Tuning an antibody against the toxin MqsR

The target, the bacterial mRNA interferase MqsR: MEKRSPHSKLSVVKALVEAGKVRATHSARLGAAALGLDLSAVLAVVMELTPADFYKSMTTHADHTVWQDVYRPSTQTGDVYLKLTVIDDVLIVSFKEL

The starting antibody Fv: VH: QVQLQESGAELVRPGASVKLSCKASGYTYTNNGSNWVKQRPGQGLEWIGNINIDVGYTNYNQKFKDKATLTVDKSSNTAYIQLSSPTSEDSAVYYCTRGHSGSNYWGQGTTLTVSA VL: DIQLTQSPALMSASPGEKVTMTCSASSSVFNMYWYQQKPRSSPKPWIYLTSKLQSGVPARFSGSGSGTSYSLTISSMEAEDAATYYCQQRSDDPLTFGGGTKLELK

The two are predicted to dock like this:
């Protein structure tokens, strides 16, 4: 399923990141590393997100009740595809070059 | 480098709709939203809203929701702001901006004067 | 809406003096952003993520703060630093700016 609005409010996402309640998948860490970015740099991109960066929200293949928000921000390393979800914490699901 | 070129200064009569433009160019292209910012002399900066260049989603400051309409022409990489029913309160410099963090770009500004 | 109040509205400093200006938010924000604007020019991004300097910004500038209280500091005033400085929050919509601090060379 897809929708044209974020599932999680950016203020909630950013509050969790600030509280250290954030992690990244192995895939997201590899995608960031390919751009020369560590986790700290990825989190800085998250803290800079605005609603204008939003692309779409979509459910996971395995669980249609779990929504993932996709952002496509411009960064110092170029345009990126960033996918995140909120469970109890923020999970950075994908981070890669567009 | 991304460069933002705004349209030229405008002088309009009250009530005459006006449309300002902001064309992005350069080797590095961004998918970031195009933001619009109003600056009146001595009154600082006000964020009007933004539009996502790729998908056309808009987000407005509620203060400007009935005044400003944001649109894009993706093929020309140009963002627009249309101001309805201008009054003297709409006389200002209008900036377009794109990017964030260390890659934040601002246009040169467009001066709009609404004559009495 | 998160209101940002900058203090002072106007200040002067001689070359070599330390300059500190503040930005207070009506509610907690995650970071503060600063812009420098000179007459007849667009605002220039100056400090992002509270403390990080934009490319080309002299090392004499620094930013600090958290929650509702943020500051921009110039360790040693230079003539070229005379400008108006604006703070901005990006923590909640609508994005808002402070009213500005005009810094004059004395």
């Amino acid at each position: 399923m897809e929708k044209r609005s974020p599932h999680s409010k950016l203020s909630v996402v950013k509050a969790l990141v600030e509280a250290g309640k954030v992690r990244a998948t192995h895939s997201a860490r590899l995608g960031a590393a390919a751009l020369g970015l560590d986790l700290s740099a990825v989190l800085a991109v998250v803290m800079e997100l605005t609603p204008a960066d939003f692309y779409k929200s979509m459910t996971t293949h395995a669980d249609h009740t779990v929504w993932q928000d996709v952002y496509r921000p411009s960064t110092q390393t170029g345009d990126v595809y960033l996918k995140l979800t909120v469970i109890d914490d923020v999970l950075i699901v994908s981070f890669k070059e567009l | 480098q991304v460069q933002l070129q705004e349209s030229g200064a405008e002088l309009v009569r009250p009530g005459a709709s006006v449309k300002l433009s902001c064309k992005a160019s350069g080797y590095t292209y961004t998918n970031n939203g195009s933001n619009w910012v109003k600056q009146r002399p001595g009154q600082g900066l006000e964020w009007i809203g933004n539009i996502n260049i790729d998908v056309g989603y808009t987000n407005y400051n509620q203060k400007f929701k009935d005044k400003a309409t944001l649109t894009v022409d993706k093929s020309s990489n140009t963002a627009y702001i249309q101001l309805s029913s201008p009054t003297s309160e709409d006389s200002a410099v209008y900036y377009c901006t794109r990017g964030h963090s260390g890659s934040n770009y601002w246009g040169q500004g467009t001066t709009l004067t609404v004559s009495a | 809406d998160i209101q940002l109040t900058q203090s002072p509205a106007l200040m002067s400093a001689s070359p070599g003096e330390k300059v500190t200006m503040t930005c207070s938010a009506s509610s907690s924000v995650f970071n503060m952003y600063w812009y420098q604007q000179k007459p007849r020019s667009s605002p220039k991004p100056w400090i992002y993520l509270t403390s990080k300097l934009q490319s080309g910004v002299p090392a004499r500038f620094s930013g600090s703060g958290s929650g509702t209280s943020y500051s921009l500091t110039i360790s040693s005033m230079e003539a070229e630093d005379a400008a108006t400085y604006y703070c901005q929050q990006r923590s909640d919509d609508p994005l808002t700016f402070g009213g500005g601090t005009k810094l004059e060379l004395k």

The site spanned MqsR's helical residues K14, E48, A52 and D53 and a loop running from R72 to D79. Antibody residues are labelled VH or VL and numbered sequentially along each chain; all others belong to MqsR. Every structure and binding effect here was computed and would need experimental confirmation.

The first mutant combined VH N31Y and VH G102L. The asparagine had rested against L98, and the glycine had grazed Q76. The pair made the antibody stickier in the prediction, and both were kept. The tyrosine reached R72 as well as L98, and the leucine lay against Q76. Extra buried surface may have helped, though the credit could not be divided.

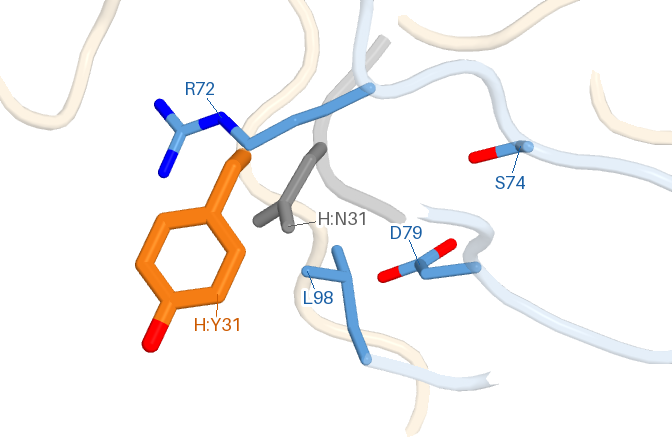
VH N31Y near MqsR R72 and L98, with the old side chain gray, the new one orange and target residues blue. Dashes in these pictures mark polar contacts in a single prediction; the discussion ignores those that don't recur across predictions.

Next came VH G33S with VL R90Y. The glycine had made a backbone hydrogen bond with A52, while the arginine had bonded to K14, paired with E48 and touched T50. Compared with the best design so far, this mutant showed a large loss of predicted affinity. No reliable bound structure emerged, so crowding at the glycine and loss of the arginine's charge were both possible causes.

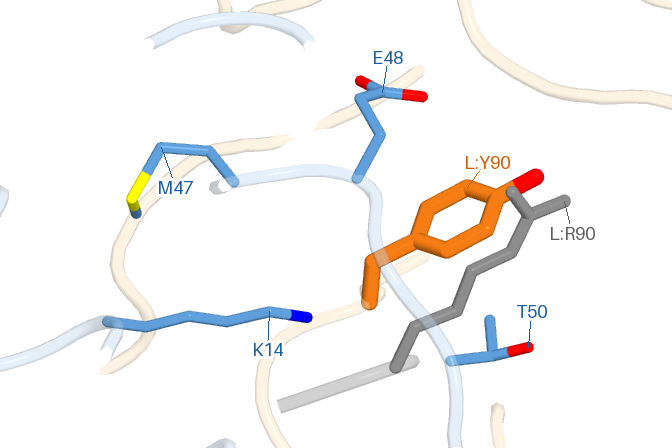
VL R90Y near MqsR K14, E48 and T50.

VL F30L changed a ring that had lain across K14, A15, E18 and M47. Predicted binding came out far weaker, and the antibody could not be placed with confidence. Leucine is also hydrophobic, but this helical surface probably needed a broader, flatter side chain.

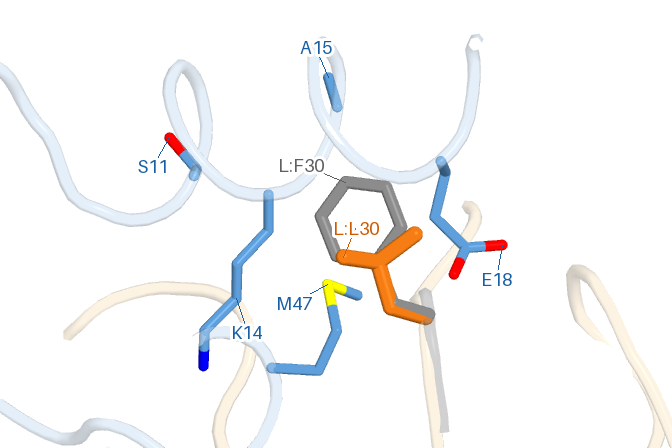
VL F30L laid onto the earlier design's pose, near MqsR K14, A15, E18 and M47.

VH G99K added a side chain where there had been no lasting contact. It made the modelled antibody stickier and was carried forward. The lysine formed a salt bridge with D53 and a hydrogen bond to the E48 backbone. A long, positive side chain plausibly suited this acidic patch.

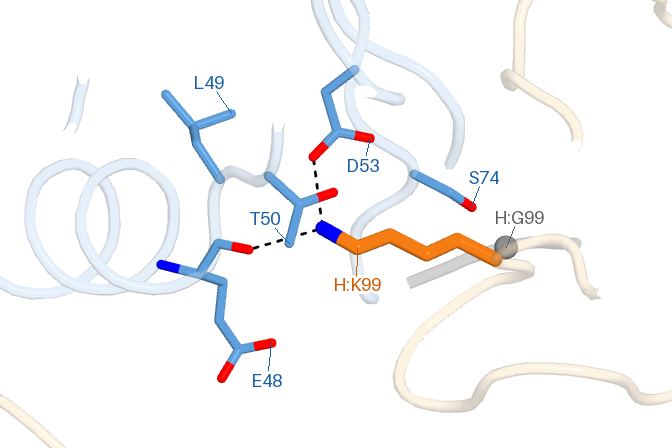
VH G99K near MqsR E48 and D53.

VH Y29W and VL Y33L replaced tyrosines that had only brushed the target, the former at D79 and the latter at M47 and E48. Predicted affinity fell below that of the best design so far. Neither replacement held a contact, but losing such light touches did not clearly explain the drop.

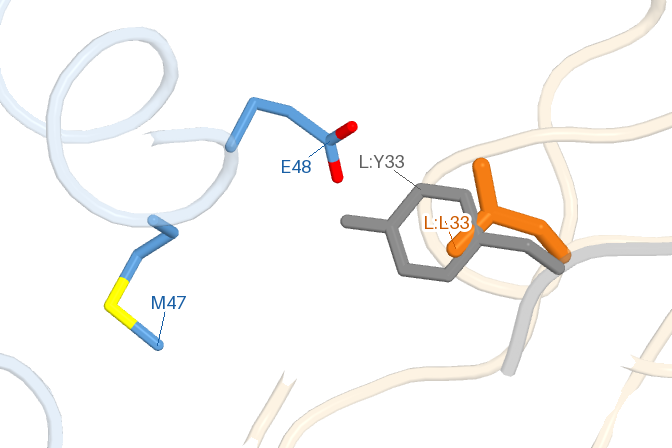
VL Y33L near MqsR M47 and E48.

VH G33S, at the glycine bonded to A52, was then paired with VL L95F, at a leucine skimming T50 and P51. Computed binding came out much weaker. The serine still bonded to A52 and the phenylalanine leaned on T50 and P51, while VL R90 lost touch with T50. Suspicion fell on the serine, shared with the earlier setback, although it was never tested alone.

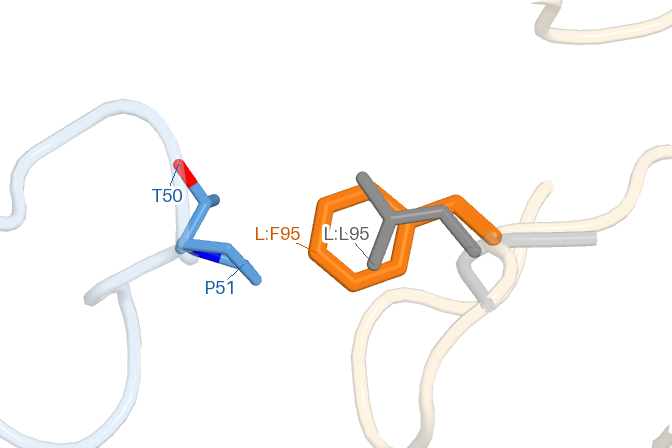
VL L95F near MqsR T50 and P51.

VH L102G removed the leucine resting on Q76 and restored the original glycine. This made the antibody stickier in the model, and the glycine stayed. Its backbone hydrogen-bonded to S74 and T75, suggesting that a close approach was worth more than the leucine's packing. It also hinted that VH N31Y had driven the first gain.

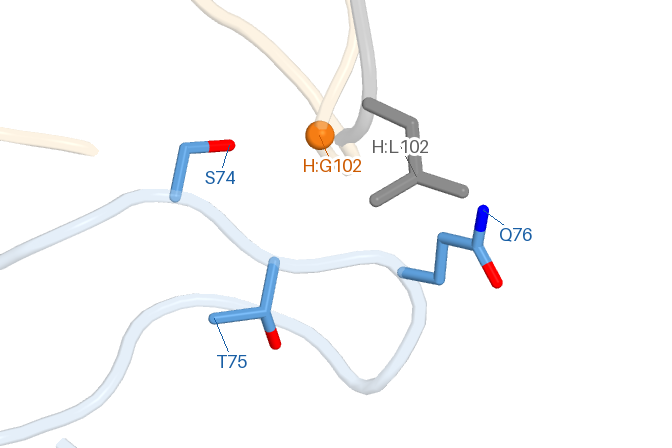
VH L102G near MqsR S74, T75 and Q76.

VH S101P altered the neighboring residue, whose backbone had bonded to S74. The mutant lost predicted affinity relative to the best design so far. Proline sat against S74 and G78, but both this position and VH G102 lost their hydrogen bonds to S74. Its rigid ring and lack of a backbone NH probably spoiled the fit between the loops.

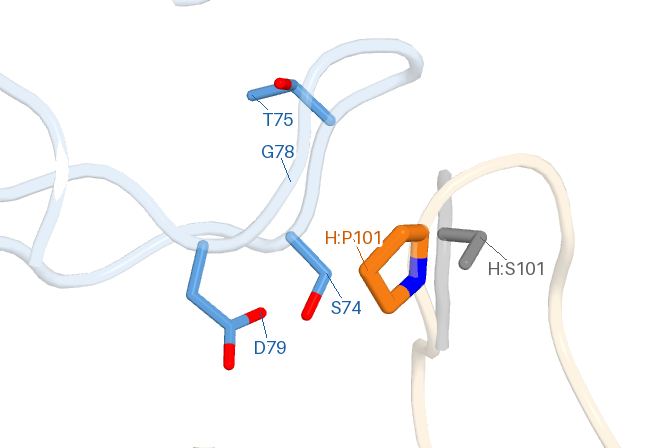
VH S101P near MqsR S74 and G78.

VL L95Y enlarged the leucine, which by now sat against T50 and P51. Predicted binding came out about equal, so leucine was retained. Tyrosine touched the same residues; elsewhere, new packing appeared while VH K99 and VL R90 lost their salt bridges. Room for a ring here pointed further toward VH G33S as the earlier problem.

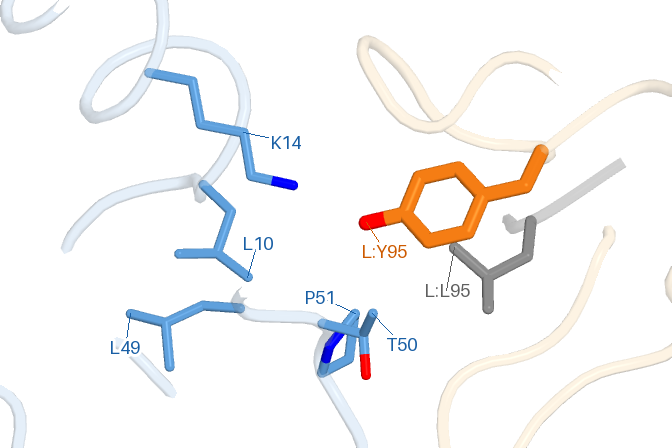
VL L95Y near MqsR T50 and P51.

VL Y33D replaced a tyrosine then touching and hydrogen-bonding to E48. The modelled antibody was about as sticky as before, and the mutation was not kept. Aspartate made no lasting contact, but VL Y48, VL L49 and VL R90 picked up contacts with M47 or E48, perhaps compensating.

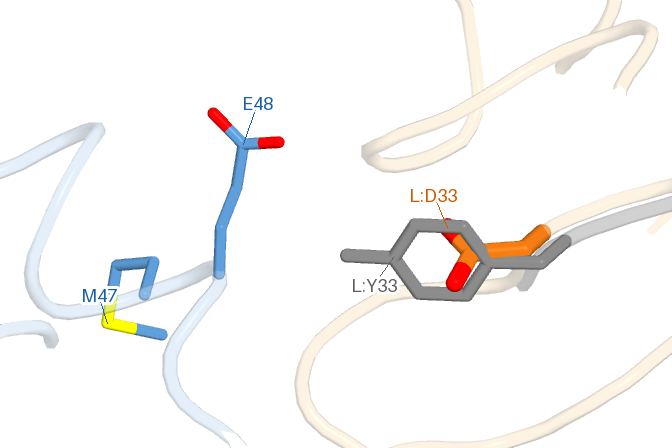
VL Y33D near MqsR M47 and E48.

VH D54N removed the charge from an aspartate that had formed a salt bridge with R72. Against the best design so far, predicted affinity dropped. Asparagine still hydrogen-bonded to R72, and since the two side chains are nearly the same shape, the charge itself probably mattered.

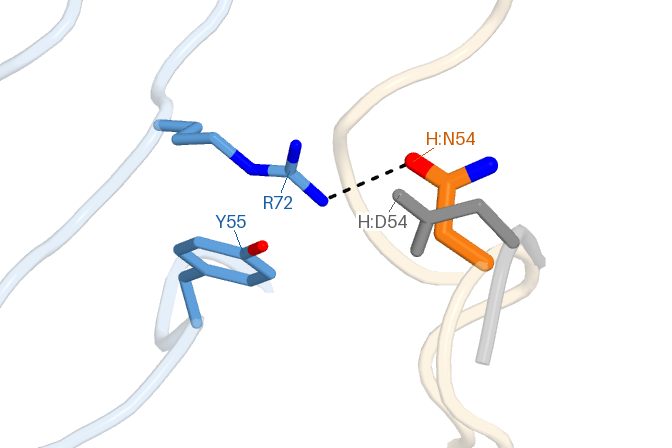
VH D54N near MqsR Y55 and R72.

VH N50I and VL S91H changed an asparagine lying against A52 and a serine just reaching S11. Computed binding came out far weaker. The replacements packed against those same partners, but VH K99 switched from D53 to E48 and VH G102 lost its bond to T75. One or both may have nudged the interface out of position.

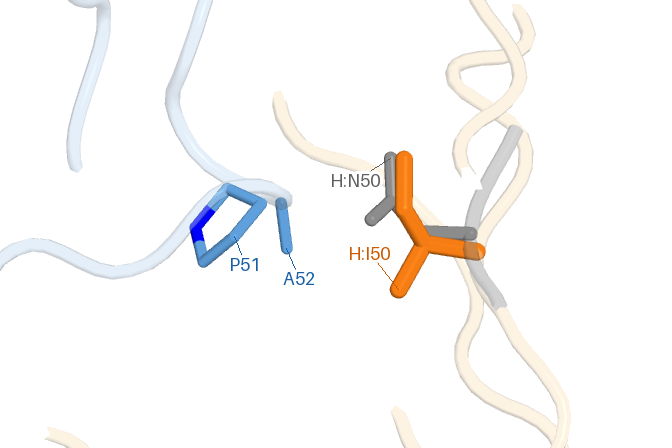
VH N50I near MqsR P51 and A52.

VH N52Y came with VL F30W. The asparagine had lightly touched F54, Y55 and R72, and the phenylalanine had covered K14, A15, E18 and M47. The pair left the antibody far less sticky in the prediction. Tryptophan covered the same patch, and tyrosine gained backbone partners from A52 to F54. Yet VH G33 lost A52, and VL R90 lost its links to K14 and E48, so the added bulk may have displaced more useful contacts.

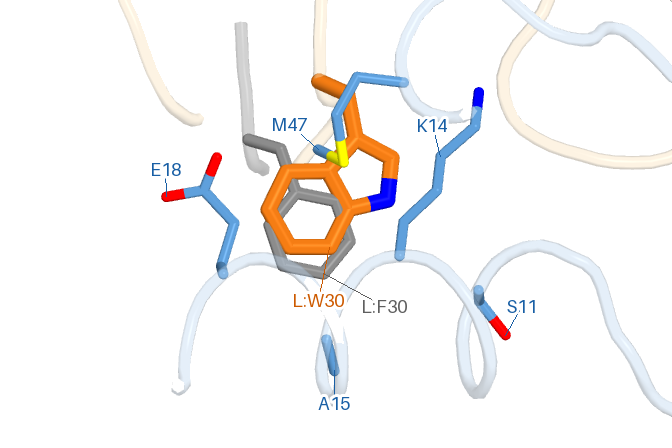
VL F30W near MqsR K14, A15, E18 and M47.

VH Y57D and VH G102N replaced the tyrosine resting on R4 and the glycine bonded to S74 and T75. Predicted affinity was essentially unchanged, and neither was adopted. The aspartate formed a salt bridge with R4, while the asparagine gave up the backbone bonds and lay against Q76. A gain and a loss may have cancelled.

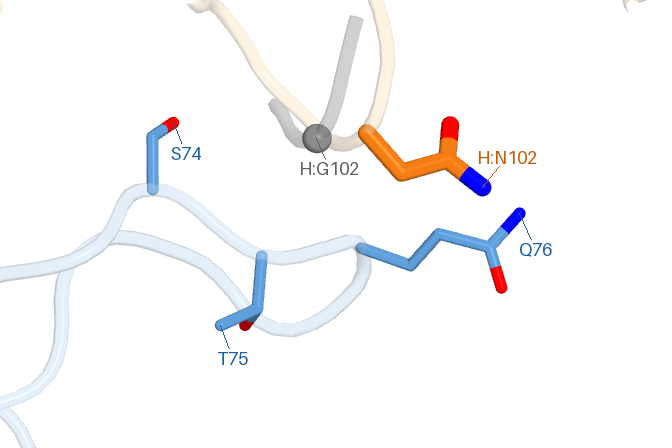
VH G102N near MqsR S74, T75 and Q76.

VH D54G and VH H100K changed the aspartate paired with R72 and a histidine grazing S74. Modelled binding came out weaker than for the best design so far. The lysine formed a salt bridge with D79, but the glycine held no contact, and VH K99 traded D53 for E48. Losing the charge opposite R72 again seemed a likely cost.

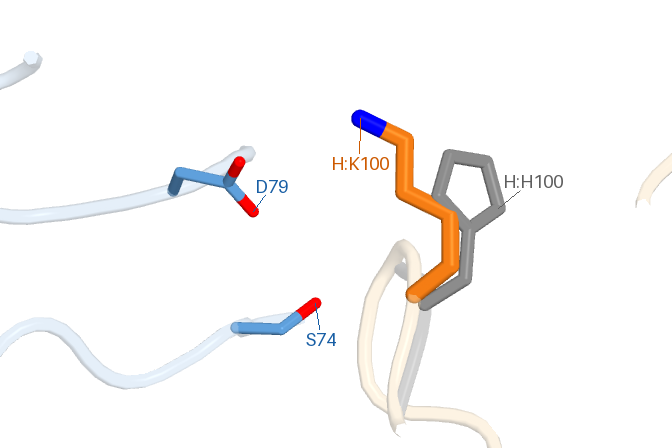
VH H100K near MqsR S74 and D79.

VH Y29S and VL N31I replaced a tyrosine brushing D79 and an asparagine with no regular partner. Together they made the antibody stickier in the prediction, and both were kept. The serine hydrogen-bonded to D79 and the isoleucine nestled against M47, although VL R90 lost its salt bridge with E48. A hydroxyl suits a carboxylate and a hydrocarbon suits methionine, so either could have contributed.

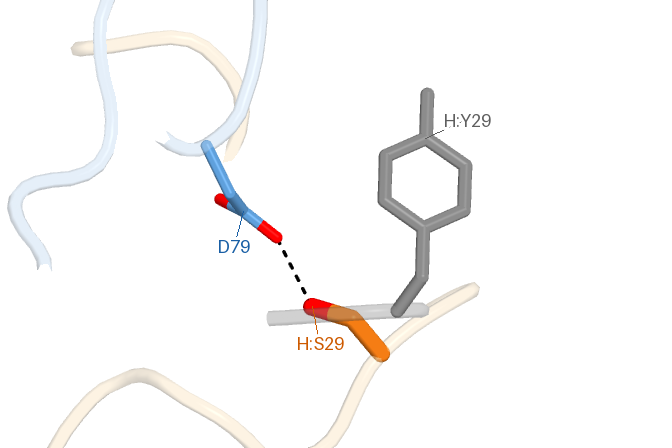
VH Y29S near MqsR D79.

VH Y57R swapped the ring resting on R4 for a positive side chain. Predicted affinity fell sharply. The arginine only skimmed R4 and F54, and the antibody lost polar links to A52, D53 and F54. Repulsion from R4 was a plausible cause, consistent with aspartate having been tolerated here.

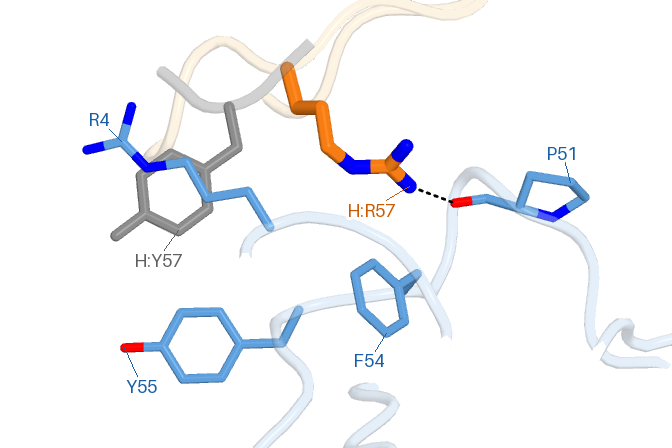
VH Y57R near MqsR R4 and F54.

The best design overall carried VH Y29S, VH N31Y, VH G99K and VL N31I. It had a confidently modelled interface and was predicted to bind far better than the starting antibody.

Its sequence: VH: QVQLQESGAELVRPGASVKLSCKASGYTSTYNGSNWVKQRPGQGLEWIGNINIDVGYTNYNQKFKDKATLTVDKSSNTAYIQLSSPTSEDSAVYYCTRKHSGSNYWGQGTTLTVSA VL: DIQLTQSPALMSASPGEKVTMTCSASSSVFIMYWYQQKPRSSPKPWIYLTSKLQSGVPARFSGSGSGTSYSLTISSMEAEDAATYYCQQRSDDPLTFGGGTKLELK

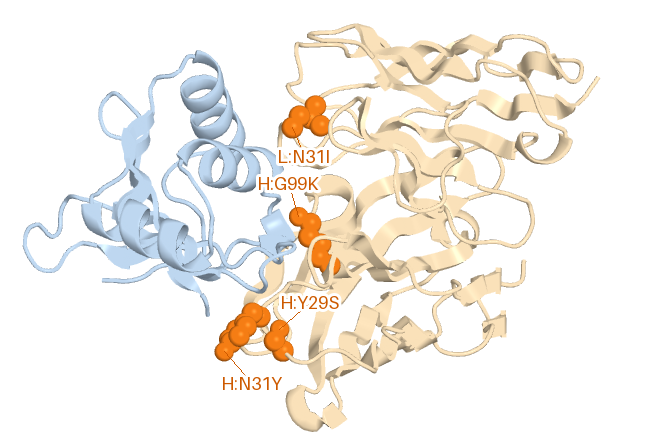
The final complex, with MqsR pale blue, the antibody pale orange and side chains that differ from the start as orange spheres.

Against MqsR, the predictions favored phenylalanine at VL 30 over the K14 to E18 helix and M47, a negative charge at VH 54 facing R72, and lysine at VH 99 near E48 and D53. They also favored serine at VH 101 and glycine at VH 102, whose backbones met the S74 loop. Support from paired mutations was less direct, but pointed to glycine at VH 33 against A52, arginine at VL 90, tyrosine at VH 31 over R72 and L98, a small hydrogen-bond donor at VH 29 beside D79, and a hydrophobic side chain at VL 31 against M47.

VL 33 and VL 95 allowed some variation. The predictions argued against leucine at VL 30, proline at VH 101, a neutral residue at VH 54 and a positive charge at VH 57 next to R4. Extra bulk around A52 also fared poorly in every combination tried, even when it added contacts.